# Shaping a minibinder against the Gcv operon activator

The target was the Gcv operon activator, a bacterial transcription regulator of the glycine cleavage genes; the sequence used may cover just one domain. Its binding site comprised two helical stretches, the loop between them and a nearby arginine-bearing segment.

Target sequence: MSKRLPPLNALRVFDAAARHLSFTKAAEELFVTQAAVSHQIKSLEDFLGLKLFRRRNRSLLLTEEGQSYYLDIKEIFSAINEATRKLQARSAKGALTVSLLPSFAIQWLVPPPLQL

Starting minibinder, 94 residues: SDEEEFWEAIEELDKNFKGNYREMKIKDAEIIIKFLEKRMAKRGPRISAEELDFLVFEIEDEESDEAFDAAVEAGDIKELIRVLRRMIEILKAR

Predicted structure:
């Protein structure tokens, strides 16, 4: 149907809600109202055409689809965090890395002028 | 519509609230009460649980959270408002 990404803020909200199994605790973590969390989850469910959460008594649970999706979304956010860390580490090390490759090859191929 | 006004109030609260989270939770409850009062005045004191599906509200107090859920299931707007007012008092006492 749509070739667009899901609403990205809704994915952020879903990650928190699935991790806590509580809209209340997710709302507190994200510093938004519980209504805002519920609204974002419904928007995501409408986009997907399926339910991600269900209730049993007062417990919030993931559906089978919700469990599968959370595992994927969790890994995606983990990959985003890792890419960010690598970029930050590369920026700090970038000059060293470039210097190593060309300098290393030249130093080994050209003997030092030592004859004194 | 009343639901559109509700979501506008929630958005304003989410964007502009300055205070601690307990105070924000109290404002959230007050917005819900205003929606319920308007809905009751227009269409009477009963509402389906499906029409309330977007409302998720708890304060981590078992008795009041259970009372809220029961009132949603019964579709009883007067009881919902009474429970929400009690929840606000519990939050203020913390």
């Amino acid at each position: 149907m749509s070739k667009r990404l899901p609403p990205l803020n809704a994915l952020r909200v879903f990650d928190a809600a699935a991790r806590h199994l509580s809209f209340t605790k997710a709302a507190e973590e994200l510093f938004v109202t519980q209504a805002a969390v519920s609204h974002q989850i419904k928007s995501l469910e409408d986009f997907l055409g399926l339910k991600l959460f269900r209730r049993r008594n007062r417990s919030l649970l993931l559906t089978e689809e919700g469990q599968s999706y959370y595992l994927d979304i969790k890994e995606i956010f983990s990959a985003i965090n890792e890419a960010t860390r690598k970029l930050q580490a590369r920026s700090a090390k970038g000059a060293l890395t470039v210097s190593l490759l060309p300098s290393f090859a030249i130093q080994w191929l050209v003997p030092p002028p030592l004859q004194l | 519509s009343d639901e559109e006004e509700f979501w506008e109030a929630i958005e304003e609260l989410d964007k502009n609230f300055k205070g601690n989270y307990r105070e924000m939770k109290i404002k959230d409850a007050e917005i819900i009460i205003k929606f319920l009062e308007k809905r009751m005045a227009k269409r009477g004191p009963r509402i389906s649980a499906e029409e309330l599906d977007f409302l998720v509200f708890e304060i981590e107090d078992e008795e009041s959270d259970e009372a809220f859920d029961a009132a949603v299931e019964a579709g009883d707007i007067k009881e919902l408002i009474r429970v929400l007012r009690r929840m606000i008092e519990i939050l203020k006492a913390r």

All structures and binding outcomes here came from computational prediction, and none was measured. Each step applied substitutions to the best design so far, called the reference, which changed only when a variant ranked higher. Substitutions always refer to the binder.

## The central loop and its flanks

Step 1, W7->Y/D28->L/F57->V/E58->Y, ranked far lower than the starting reference. Binder W7 had rested against target A35 and H39, binder D28 against target T33, and the backbone of binder E58 had hydrogen-bonded to target Q34. The variant could not be placed reliably, so no single substitution could be blamed.

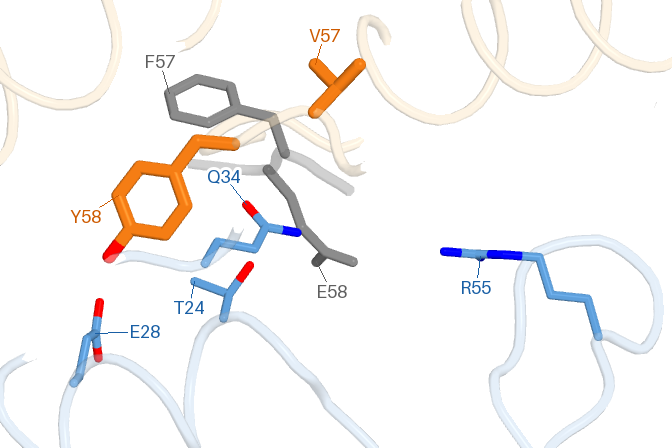
E58->Y and F57->V near target T24, E28, Q34 and R55, with old side chains gray, new ones orange and target residues blue. These views use one predicted model apiece and draw its polar contacts as dashes; only those that persist from model to model count as bonds in the text.

In step 2, W7->Y/Y21->F/D53->E/E66->A sent computed binding down. Lacking the tyrosine hydroxyl, binder F21 lost the hydrogen bond to the backbone of target V32, along with contact with target A27. Binder A66 still touched target R58 but could form no salt bridge, while binder E53 paired with target K51 in place of K42. The lost polar bonds were plausible causes, though neither was isolated.

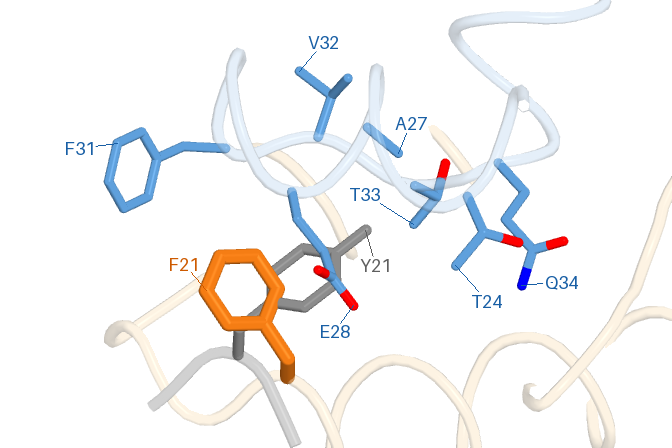
Y21->F beside target A27, E28, F31 and V32.

Step 3 introduced F54->Y/D65->L and was predicted to bind far more weakly. Binder F54 had bonded to target S38 through its backbone, and binder D65 had only grazed target R58. No dependable pose emerged, and those modest contacts did not explain so large a fall.

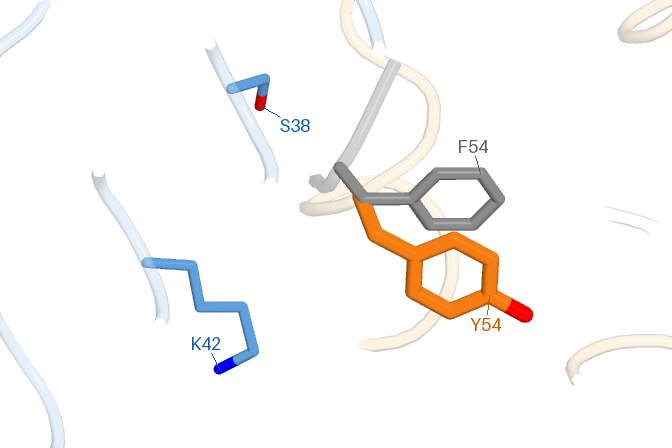
F54->Y with target S38 and K42.

With W7->Y/G19->V/Y21->H/M24->Y in step 4, computed binding dropped steeply. Binder Y21 and M24 had both lain against target F31, close to binder loop residue G19. The new arrangement was uncertain, but reshaping both side chains while replacing a flexible glycine may have spoiled the fit.

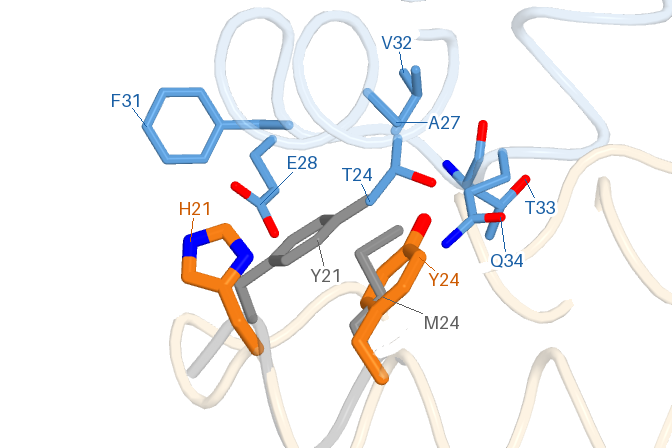
Y21->H and M24->Y around target E28, F31, V32 and T33.

Step 5, W7->Y/D14->N, left the ranking about level. Binder N14 kept both of the aspartate's hydrogen bonds to target T33, including the backbone one, suggesting that they needed no negative charge. The smaller ring of binder Y7 reached target H39 but no longer A35.

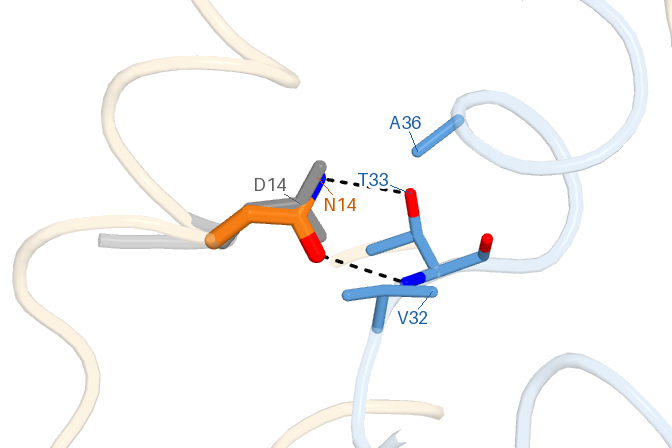
D14->N next to target V32, T33 and A36.

W7->Y/M24->L, in step 6, made little difference to computed binding. Binder L24 preserved the methionine's contacts with target F31 and V32 and added T33, while binder Y7 again touched only target H39. Leucine appeared to be an adequate hydrophobic replacement.

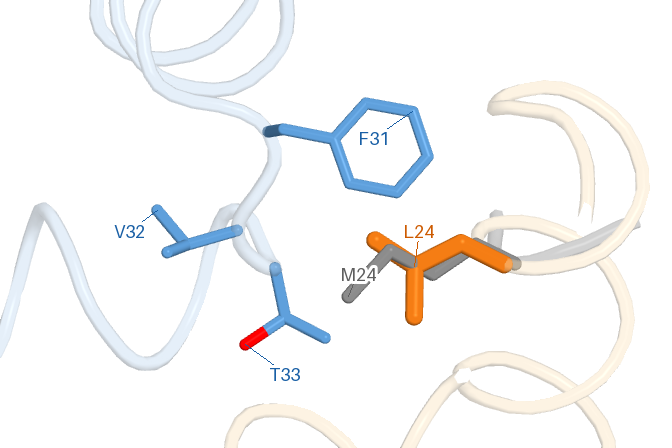
M24->L alongside target F31, V32 and T33.

Step 7 combined D28->G/F54->Y and ranked about the same as the reference, still the starting design. Binder G28 gave up the contact with target T33, so the aspartate had probably contributed little. Binder Y54 retained the backbone bond to target S38. Its tolerance here pointed toward D65->L, alone or in combination, as the trouble in step 3.

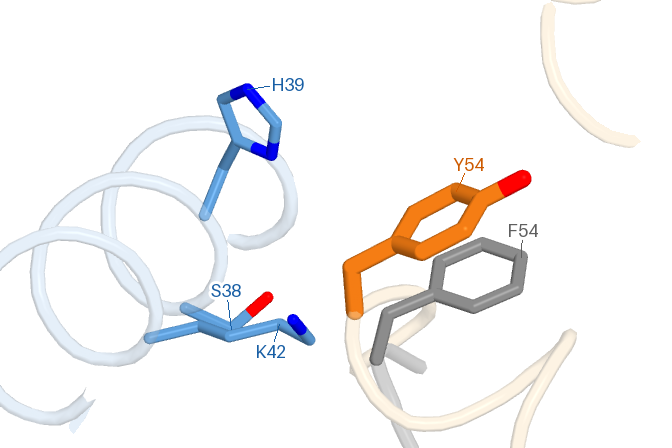
F54->Y near target S38, H39 and K42.

In step 8, D28->E/A70->R raised computed binding. One methylene longer than aspartate, binder E28 still touched target T33 but also reached Q34 and hydrogen-bonded to the backbone of target Q34 and A35. Backbone NH groups at the start of a helix often lack partners, making them good matches for a carboxylate. Binder R70 made no lasting contact, so the glutamate was the likelier cause, though it was not tested alone. Both substitutions entered the new reference.

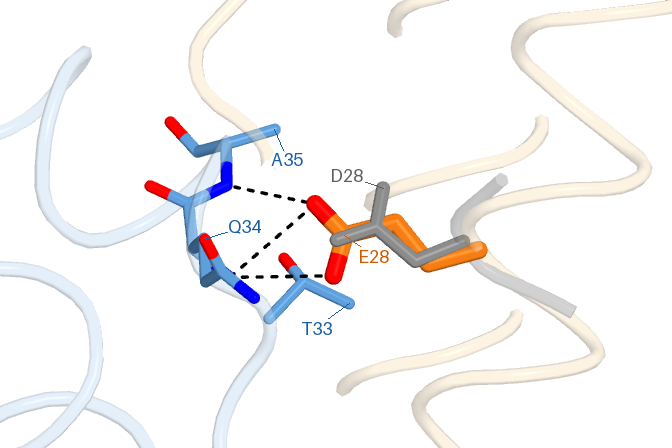
D28->E at target T33, Q34 and A35.

## The central loop and the charged rim

Step 9, D14->T/E66->D, ranked lower than this reference. Binder T14 stayed against target V32 but lost its packing and hydrogen bonds with target T33, whereas binder D66 gained a salt bridge to target R58. The short, branched threonine probably could not reach the old partners, and the new charge pair apparently did not compensate.

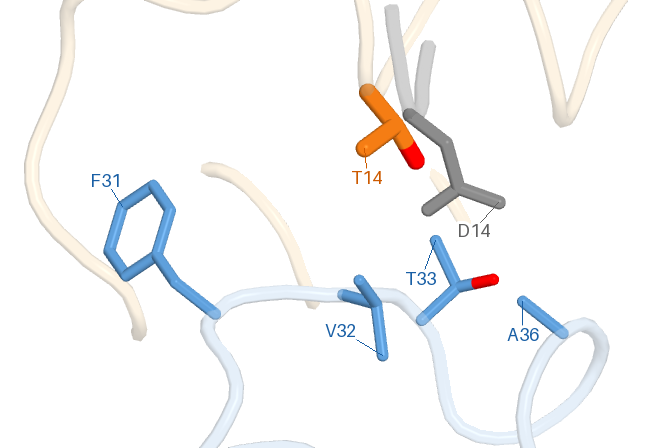
D14->T beside target F31, V32, T33 and A36.

For step 10, L13->N/F54->N/F57->D/E60->N, predicted binding was much weaker. Binder L13 had leaned on target T33, while binder F54 and F57 had only brushed target S38 and Q34, respectively. No trustworthy complex resulted. Turning three hydrophobic residues polar may have unsettled the binder's own fold, outweighing any relief from removing binder E60's charge near target E28.

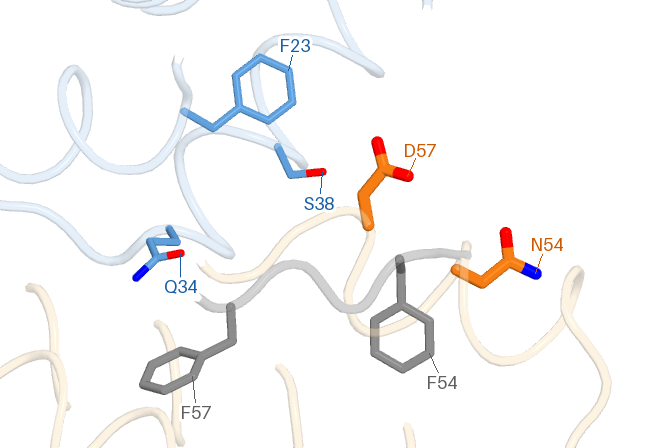
F57->D and F54->N, overlaid on the earlier design's pose, with target F23, Q34 and S38.

N20->W/F57->Y/E58->Y/E66->W ranked far lower in step 11. In the reference, binder E58 hydrogen-bonded to target T24 and formed a salt bridge with target R58, which binder E66 also touched. The variant's position was unresolved, but bulky neutral rings plausibly made poor replacements for acids beside that arginine.

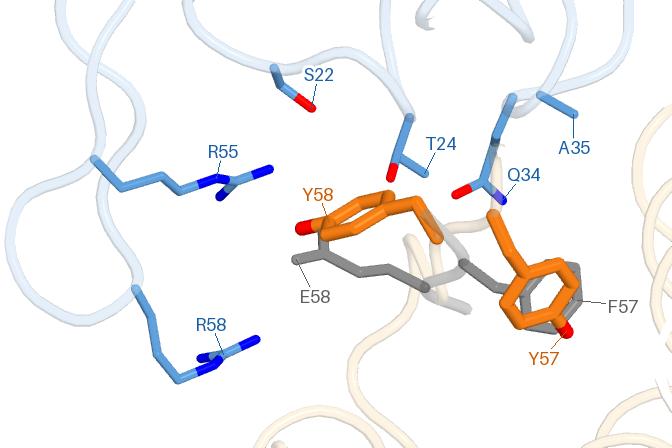
F57->Y and E58->Y, placed on the earlier design's pose, near target T24, Q34, R55 and R58.

Step 12 made Y21->H/E28->N/V56->K/D65->E, and computed binding fell sharply. Binder Y21 and E28 had both bonded to the target backbone, and binder V56 had sat against target F23 and S38. Shortening both hydrogen-bonding residues and putting a charge beside an aromatic patch could each have hurt; without a reliable pose, the cause remained open.

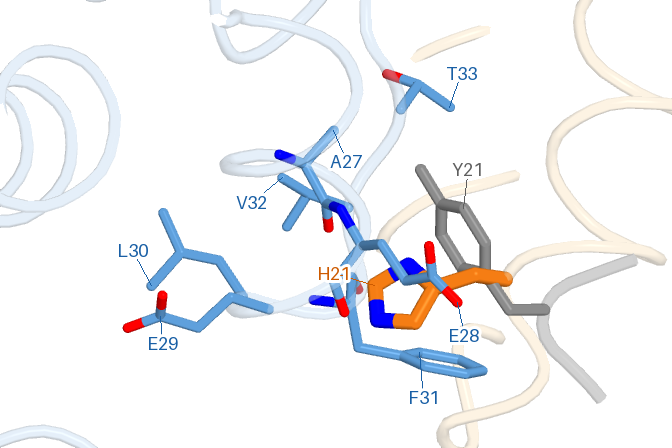
Y21->H, superimposed on the earlier design's pose, with target A27, E28, F31 and V32.

In step 13, F6->M/E60->H/E66->M/D69->A was predicted to bind much more weakly. Binder H60 replaced a like-charge encounter with target E28 by a hydrogen bond, and binder K25 gained a salt bridge to the same residue. However, binder M66 and A69 scarcely reached target R58, and the salt bridge from binder D69 was gone. Packing also disappeared between binder positions 6, 17 and 56 and target A35, F31 and S38, respectively. These scattered losses seemed to outweigh the local gains.

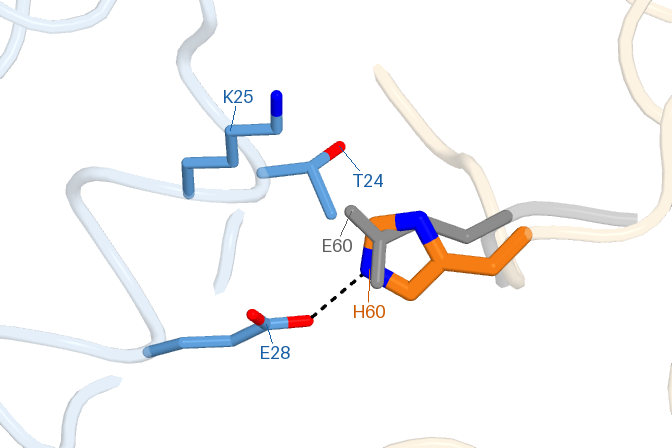
E60->H near target T24, K25 and E28.

## The face formed by the binder's first two helices

Step 14, W7->D/D14->M/F17->Y/D69->Q, ranked far below the reference. Methionine could not reproduce binder D14's hydrogen bonds to target T33, nor glutamine binder D69's salt bridge to target R58. Aspartate removed the ring covering target A35 and H39, and binder F17, which had contacted target F31, acquired a hydroxyl. Any of these might have mattered, as the variant found no convincing placement.

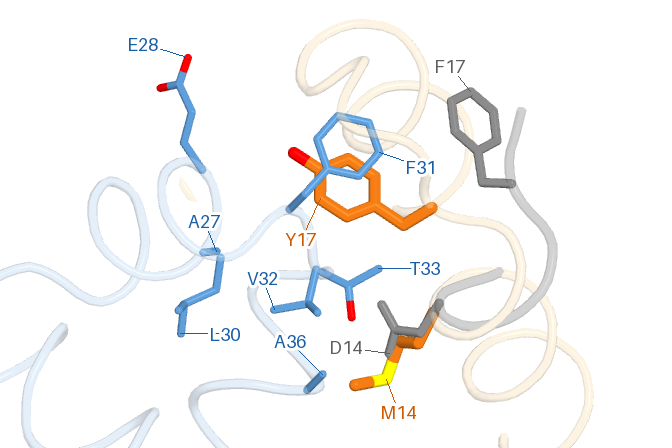
D14->M and F17->Y, set on the earlier design's pose, around target F31, V32 and T33.

With E4->D/D14->N/N20->T/M24->L, step 15 was predicted to bind more tightly, and all four substitutions passed into the reference. Binder N14 maintained the bonds to target T33, and binder L24 touched target F31 and T33 instead of F31 and V32. Binder D4 had no steady partner on the target, and binder T20 only skimmed target F31. These small shifts did not explain the gain. D14->N and M24->L had each appeared in an earlier variant that ranked level, so neither could be singled out.

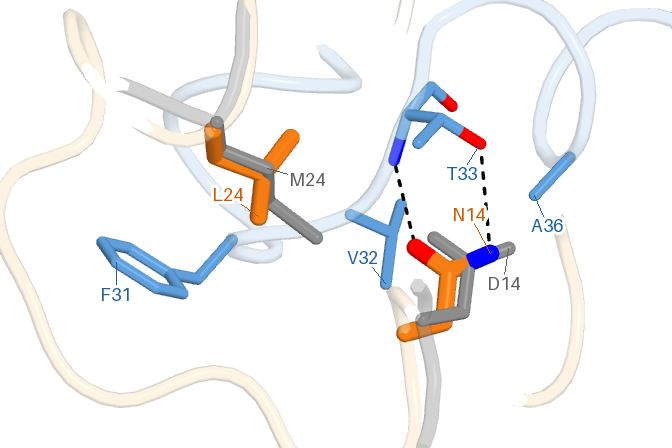
D14->N and M24->L with target F31, V32, T33 and A36.

Step 16, W7->Y/E11->D, left computed binding essentially unchanged and was not carried forward. Binder Y7 once more kept target H39 while losing A35, and binder position 11 made no stable target contact with either acid.

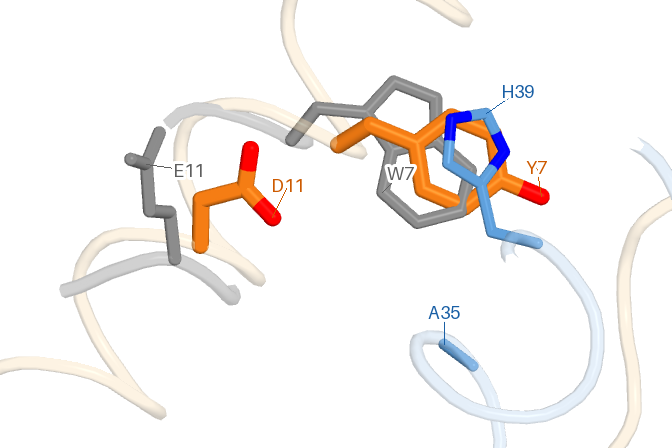
W7->Y and E11->D with target A35 and H39.

## The interface as a whole

The best design came from step 15. It carried E4->D/D14->N/N20->T/M24->L/D28->E/A70->R, ranked far higher than the start and had a confidently predicted interface.

Final sequence: SDEDEFWEAIEELNKNFKGTYRELKIKEAEIIIKFLEKRMAKRGPRISAEELDFLVFEIEDEESDEAFDRAVEAGDIKELIRVLRRMIEILKAR

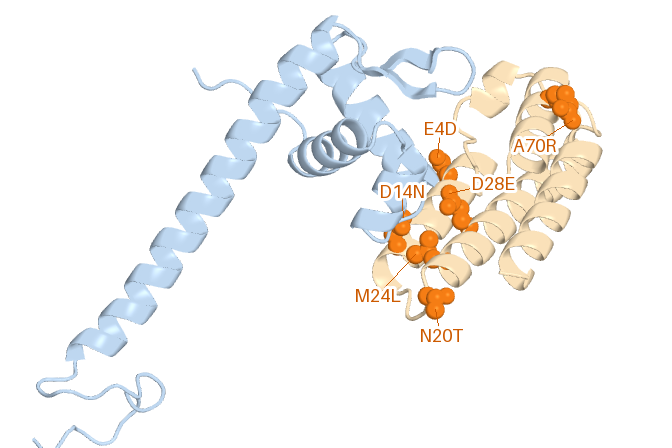
The final complex, with the target pale blue, the binder pale orange and side chains that differ from the start as orange spheres.

The predictions favored a binder that hydrogen-bonded to the target backbone from V32 to A35. On the binder, that meant tyrosine at position 21, asparagine or aspartate at 14, and a glutamate at 28 long enough to reach the start of the target helix. Hydrophobic side chains surrounded these bonds: binder F17 and L24 on target F31, binder L13 on target T33, and binder F6, W7 and I10 on target A35. Binder position 7 also accepted tyrosine, and 24 suited methionine or leucine.

At the rim, the favored design kept acids at binder positions 58, 66 and 69 around target R58. Variants ranked lower when they shortened or removed the central hydrogen-bonding groups at binder positions 14 and 21, neutralized those acids, or made the binder's hydrophobic loop residues 54, 56 and 57 strongly polar. Because those substitutions came in groups, they marked patterns to avoid more firmly than the cost of any one residue.